# Mutating a minibinder against a Porphyromonas DUF4286 protein

The target was a DUF4286 domain-containing protein from Porphyromonas.

Target sequence: MDKYIYNITFHVSKAVSKEVLEYIKTSLIPIWNGYSHWDTPRLMRVHTPQEDVEAFALQYEVKSIDRLSEFNEHTDKALLLLLDAYPQKVMPFSVLMQEEVWDA

Starting binder sequence: DAARRLLRSQNEINRRRGRGEEIPESLIEEVKSAARDFVREALATGDPQNIAAAQIVLAAVIIHFAGGEPEPEDLELLNA

Here is the predicted structure of the unmutated complex.
Amino acid sequence: MDKYIYNITFHVSKAVSKEVLEYIKTSLIPIWNGYSHWDTPRLMRVHTPQEDVEAFALQYEVKSIDRLSEFNEHTDKALLLLLDAYPQKVMPFSVLMQEEVWDA
Amino acid sequence: DAARRLLRSQNEINRRRGRGEEIPESLIEEVKSAARDFVREALATGDPQNIAAAQIVLAAVIIHFAGGEPEPEDLELLNA
């Protein structure tokens, strides 16, 4: 069975990275958890050599790929509020990943 | 605003790829254009942290959505 992961990585100016991380934990994730077609959030700090930037990856398992546009309507407001609160300091990069299965 | 365009174009590409649909060249050009504009906006702030964050995402857009083929404009922005 194919398993899809939505990954969004936030590249954040270091000066505001603590505040942005707290917003992700306390506002964004709770709102996104309300969306019934995504589950199992994982939040990770991405270790990077770039000293000016912190990177945080948020991943969700996707129950229904056909509902990604509906996800935008449910979840975009919280994300857009984050972007507007920290103009030019938060750069999201998102990819859809598919779990590859292998026979050992 | 460039950040909103970038987010929306990325999510639409992701949606189409997840459904096995082809990605129109115009959508690839839009995501590249939004990422370039975000770097230009970051450069206008003069804040090296903003600039670094925007440049990382432009590079990721080129690799992930544009086949890893930077244009001269991309190289100029990445080296600014």

Every structure and outcome below reflects a computed prediction of the interface, and none was measured at the bench.

## Round 1: L7F and N50T

With L7F and N50T in the starting binder, predicted affinity decreased sharply. Phe7 kept the contact Leu7 had made with target Leu79 and added Ile8 and Asp76. Thr50 still hydrogen-bonded to target Lys89, but lost both the side-chain and backbone bonds from Asn50 to target Ser13. That loss may have mattered, though the bulkier Phe7 could also have contributed. The starting design remained the parent sequence.

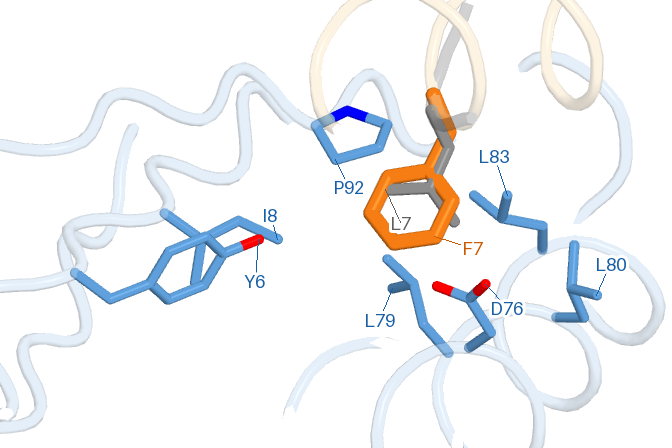
L7F near target Ile8, Asp76 and Leu79, with the old side chain in gray, the new one in orange and target residues in blue. The close-ups each come from a single predicted structure, whose polar contacts are dashed; the description keeps to bonds found in a majority of the models.

## Round 2: F38Y and E41A

F38Y and E41A came next, and computed binding went up. Tyr38 lay against target Gln88 and Met91 as Phe38 had, and added hydrogen bonds to the backbone of Gln88 and Val90. Ala41 replaced the glutamate's hydrogen bond to target Gln88 with simple packing. The tyrosine hydroxyl plausibly helped by satisfying exposed backbone groups, although it was not tested alone. Both mutations entered the parent sequence.

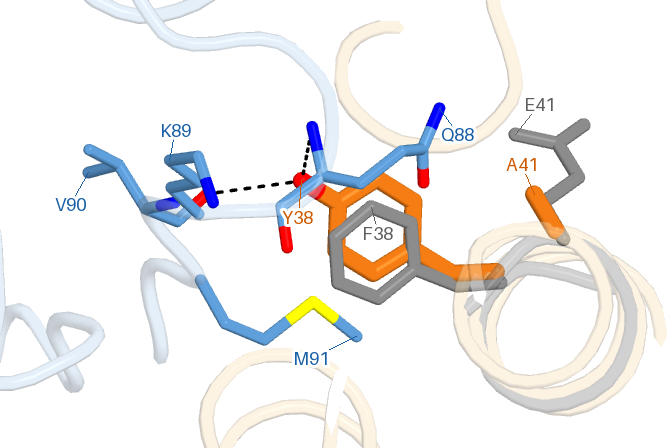
F38Y and E41A beside target Gln88, Val90 and Met91.

## Round 3: E12Q and A42K

Pairing E12Q with A42K caused a large decrease in predicted affinity. Binder position 12 made no lasting target contact in either form. Lys42 hydrogen-bonded to the backbone of target Gln88, a residue Ala42 had only grazed, while binder Tyr38 lost its bond to that backbone, suggesting competition. Binder Arg19 also lost its salt bridge to target Asp66. Neither mutation was kept.

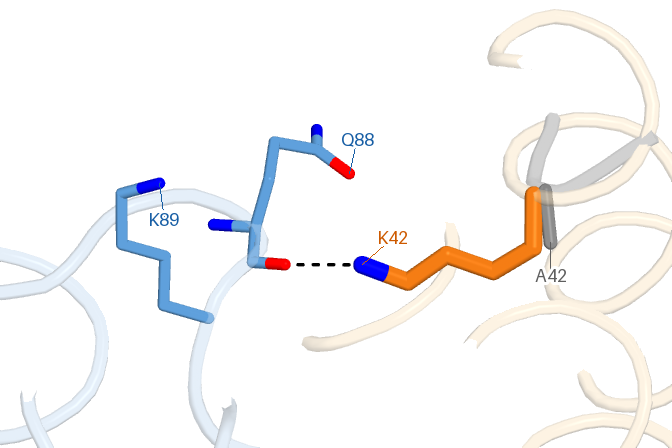
A42K near target Gln88 and Lys89, with the old binder laid onto the new pose.

## Round 4: Q49H and A54L

After Q49H and A54L, computed binding went down steeply. Binder Gln49 had rested against target Ser13, Lys14 and Asp52 and hydrogen-bonded to the backbone of Lys14 and Ala15. His49 merely brushed target Asp52 and Val53, so its ring apparently could not stand in for the flexible amide. Leu54 met target Met91 more fully than alanine had, but the pair was discarded.

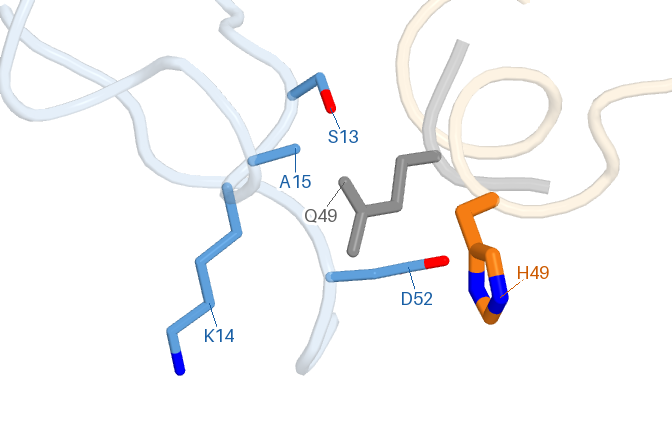
Q49H with target Ser13, Lys14, Ala15 and Asp52.

## Round 5: R19L and A54E

R19L and A54E together decreased predicted affinity by a wide margin. Leu19 stayed against target Ile65 but could not form the arginine's salt bridge to Asp66. Glu54 pressed against target Gln88 and Met91, and binder Tyr38 lost its bonds to the target backbone there. An acid in this partly nonpolar spot may have disturbed the tyrosine. The parent sequence stood.

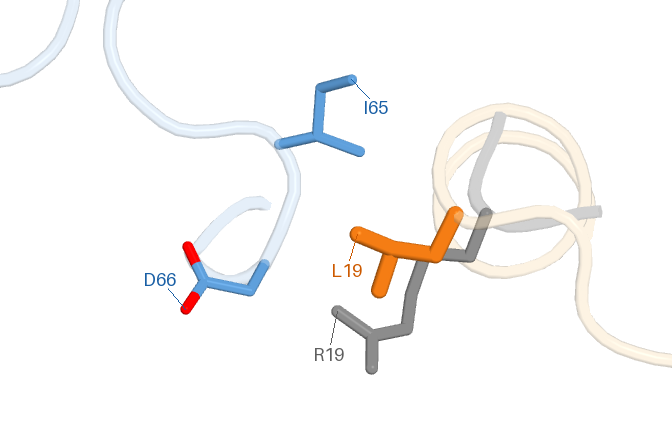
R19L next to target Ile65 and Asp66.

## Round 6: N14W and T45Q

This round introduced N14W and T45Q, and computed binding went far down. Binder Asn14 had hydrogen-bonded to the backbone of target Ser94 while touching Val95 and Leu96. Trp14 also reached target Tyr6, but bonded to the Ser94 side chain instead, and binder Gln10 lost bonds to target Pro92 and Ser94. The indole may have been too bulky for this polar network. Gln45 made less contact with target Gln88 than Thr45 had. Both mutations were dropped.

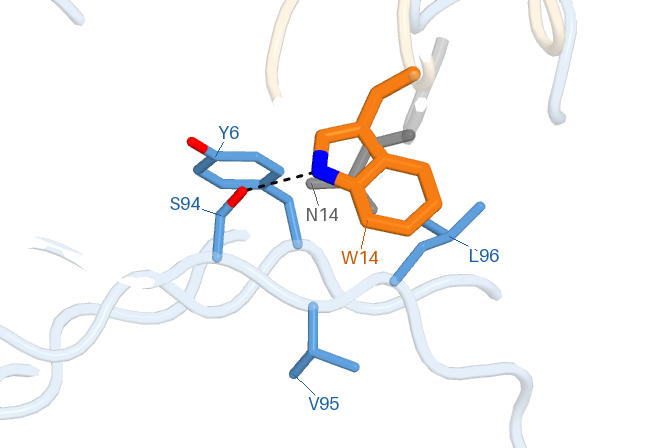
N14W among target Tyr6, Ser94, Val95 and Leu96, with the old binder superimposed on the new pose.

## Round 7: A42P and F65Q

The combination of A42P and F65Q decreased predicted affinity substantially. Binder Gln65 stayed on target Phe93 and gained a bond to the Ser94 backbone, and binder Pro42 leaned on target Gln88. However, binder Tyr38 and Thr45 lost interactions with that glutamine. Proline lacks the backbone hydrogen a helix needs and may have distorted the binder's second helix. The parent sequence was retained.

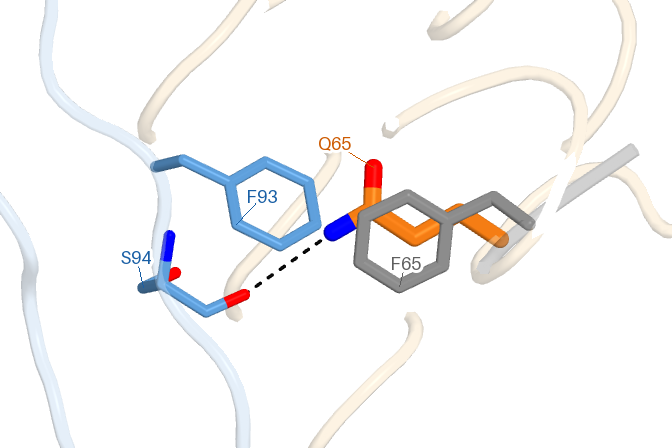
F65Q beside target Phe93 and Ser94.

## Round 8: N14I and Q49I

With N14I and Q49I, computed binding went down heavily. The binder could not be placed reliably, so there were no new contacts to interpret. Both original amides had hydrogen-bonded to the target backbone, which an isoleucine side chain cannot do, and the pair probably removed anchors from the first and third helices at once. It was set aside.

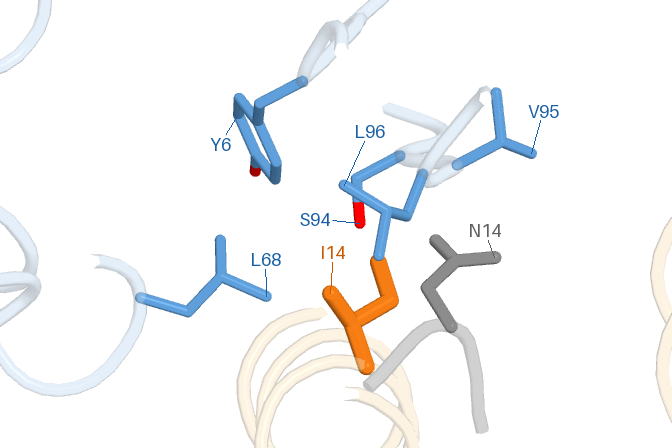
N14I with target Tyr6, Ser94, Val95 and Leu96.

## Round 9: N14Q and Q49N

N14Q and Q49N exchanged the two amides, and predicted affinity decreased greatly. The longer Gln14 touched target Val95 and Leu96 but missed the Ser94 backbone. The shorter Asn49 touched target Ser13 and Asp52 but no longer bonded to Lys14 and Ala15. Reach therefore seemed to matter as well as chemistry, and the parent sequence kept Asn14 and Gln49.

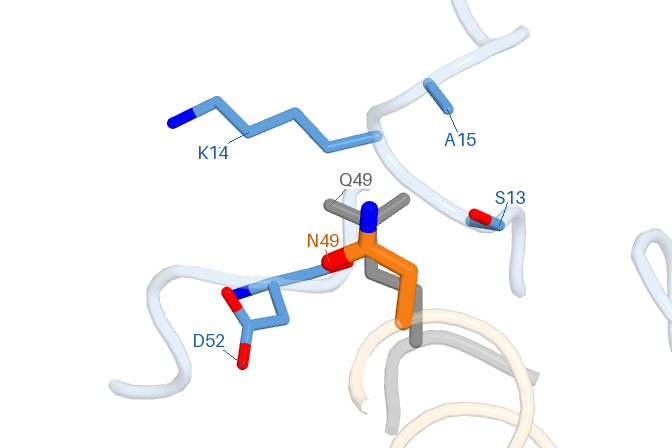
Q49N near target Ser13, Lys14, Ala15 and Asp52.

## Round 10: G18I and R19N

G18I and R19N left computed binding about level. Ile18 settled against target Tyr4, Ile65 and Leu96, a nonpolar patch that glycine had hardly reached. Asn19 gave up the salt bridge to target Asp66 and most of the contact with Ile65. The gain and loss may have cancelled, and neither mutation was carried forward.

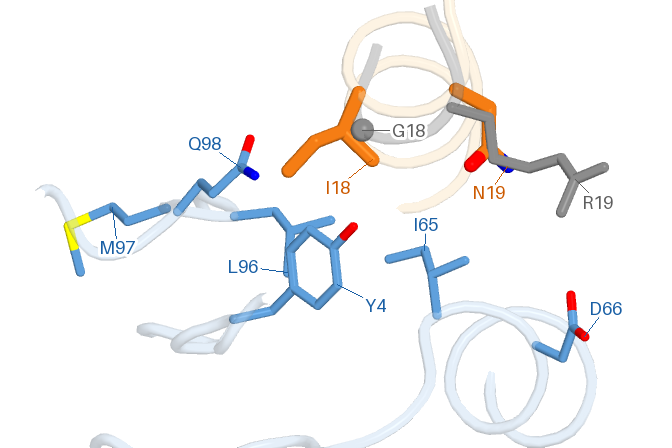
G18I and R19N by target Tyr4, Ile65, Asp66 and Leu96.

## Round 11: Q10R and Y38F

Q10R was combined with the reversion Y38F, and predicted affinity decreased markedly. Arg10 retained contacts with target Pro92 and Phe93 but lost the glutamine's bonds to the Ser94 backbone and side chain. Phe38 kept its packing but, lacking the hydroxyl, lost the backbone bonds to target Gln88 and Val90. Either loss could have been costly, and the parent sequence stayed as it was.

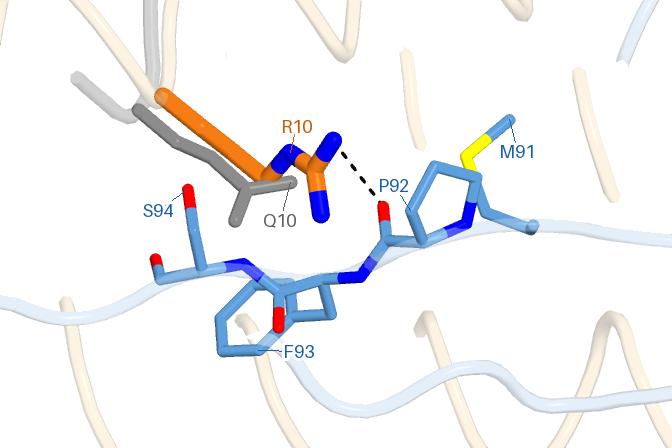
Q10R along target Met91, Pro92, Phe93 and Ser94.

## Round 12: Q10T and P48N

When Q10T and P48N were made, computed binding went down. Thr10 hydrogen-bonded to the side chain of target Ser94, but seemed too short to reach the Pro92 and Ser94 backbone or lie against Phe93. Binder position 48 only skimmed target Asp52 before and after, though removing proline could have affected the start of the third helix. The pair was not adopted.

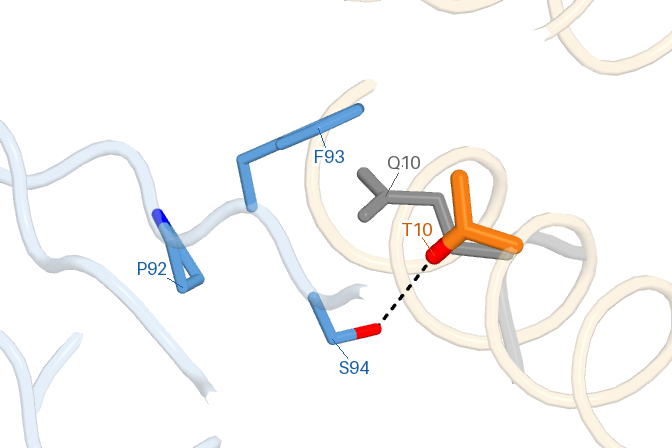
Q10T with target Pro92, Phe93 and Ser94.

## Round 13: Q10E and R15K

Q10E and R15K produced little change in predicted affinity. Glu10 lost the bond to target Pro92 but preserved the Phe93 contact and the bonds to Ser94. Arg10 and Thr10 had both lost the Ser94 backbone bond, so it may be the more valuable one. Lys15 stayed on target Ser69 and traded Leu68 for Ile65. The parent sequence was unchanged.

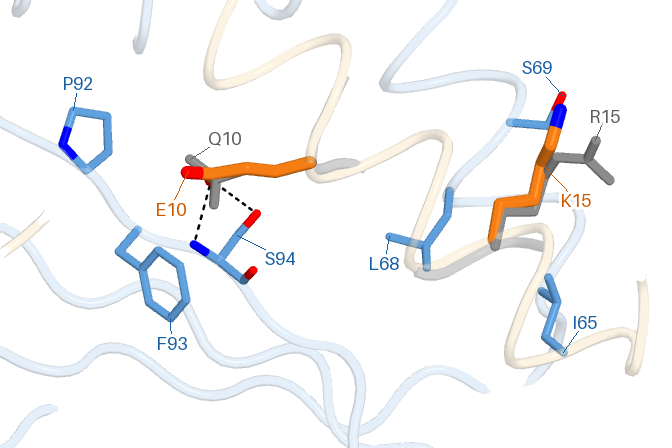
Q10E and R15K with target Ile65, Leu68, Ser69, Phe93 and Ser94.

## Round 14: G18A and A60L

G18A and A60L were introduced together, and predicted affinity increased. Ala18 made firm contact with target Ile65, which glycine had scarcely met, and alanine also tends to stabilize a helix. Leu60 sat on target Phe93 as Ala60 had, presumably covering more of the ring. Added nonpolar surface was a reasonable explanation, though the two contributions could not be separated. Both joined the parent sequence.

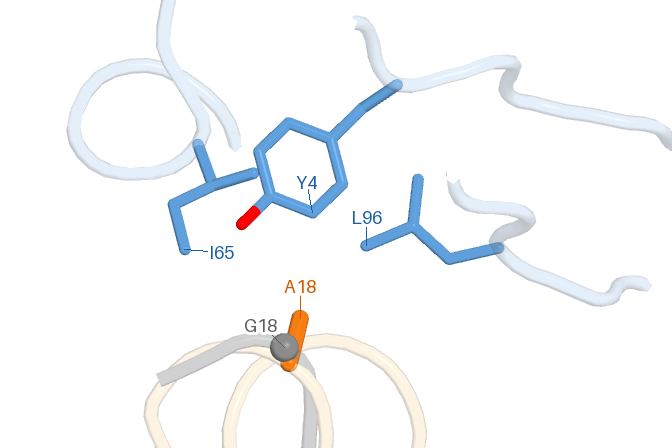
G18A facing target Tyr4, Ile65 and Leu96.

## Round 15: R15E and N50D

With R15E and N50D, computed binding went up. Glu15 kept the arginine's contact with target Leu68 and added hydrogen bonds to Ser69 and Asn72. Asp50 formed a salt bridge with target Lys89 in place of a neutral hydrogen bond and, unlike Thr50 earlier, held on to target Ser13. These gains apparently outweighed losses elsewhere, including the salt bridge from binder Arg19 to target Asp66; that arginine now bonded to target Ser69 and the Ile65 backbone. This design became the parent sequence.

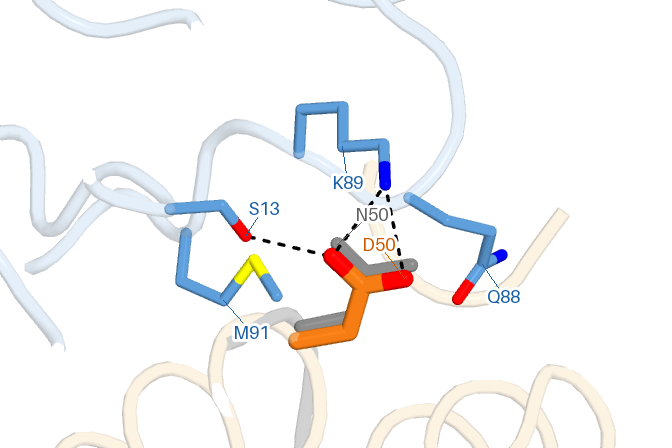
N50D with target Ser13, Gln88, Lys89 and Met91.

## Round 16: L7E and A53M

After L7E and A53M, predicted affinity held roughly steady. Met53 kept the alanine's contacts with target His11, Val53 and Met91 and extended to Val12, Lys89 and Val90. Glu7 still touched target Leu79, but lost Leu83 and Pro92 and brought a like charge near Asp76, whose salt bridge with binder Arg8 disappeared. Fuller packing at one site may have offset repulsion at the other. Neither mutation was retained.

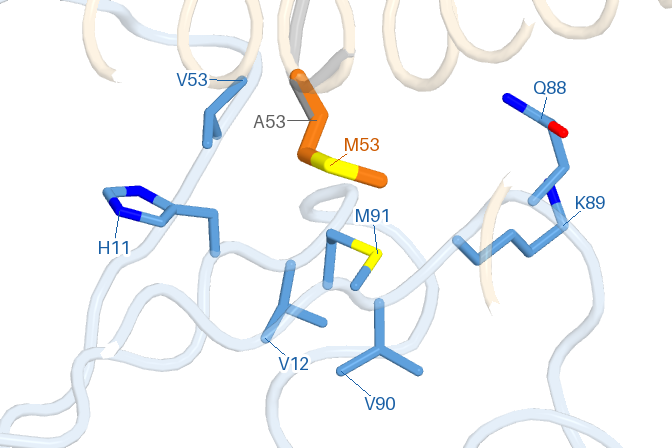
A53M among target His11, Val12, Val53, Lys89, Val90 and Met91.

## The resulting design

The best design came from round 15 and carried R15E, G18A, F38Y, E41A, N50D and A60L. Its predicted affinity had increased greatly over the start, and its interface was modelled with confidence.

Final binder sequence: DAARRLLRSQNEINERRARGEEIPESLIEEVKSAARDYVRAALATGDPQDIAAAQIVLALVIIHFAGGEPEPEDLELLNA

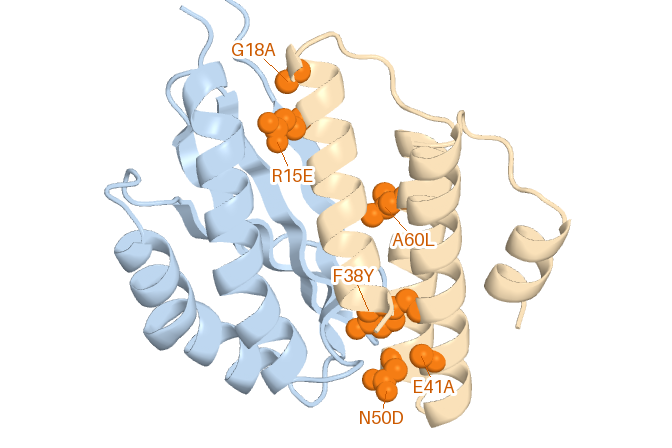
The whole final complex, with the target in pale blue, the binder in pale orange and side chains that differ from the start as orange spheres.

## What this target wants from a binder

The predictions favored polar side chains sized to reach the target's exposed backbone. Binder Gln10 and Asn14 engaged the target strand around Ser94, Tyr38 reached target Val90, and Gln49 held the target loop at Lys14 and Ala15. Glutamate appeared tolerable at position 10. Acids suited binder position 50, next to target Ser13 and Lys89, and position 15, next to target Ser69 and Asn72.

Around those bonds, the favored design supplied nonpolar packing: Leu7 against target Leu79 and Leu83, Ala18 against target Tyr4, and a third-helix face of Ala53, Ile56, Val57, Leu60 and Phe65 across target His11, Met91 and Phe93.

Because mutations came in pairs, single-residue preferences remain inferences. With that caution, the predictions argued against replacing binder Asn14 or Gln49, even with the other amide, and against arginine or threonine at 10 or threonine at 50. They also disfavored lysine or proline at 42 and glutamate at 54, each of which coincided with Tyr38 losing some of its hold on the target backbone.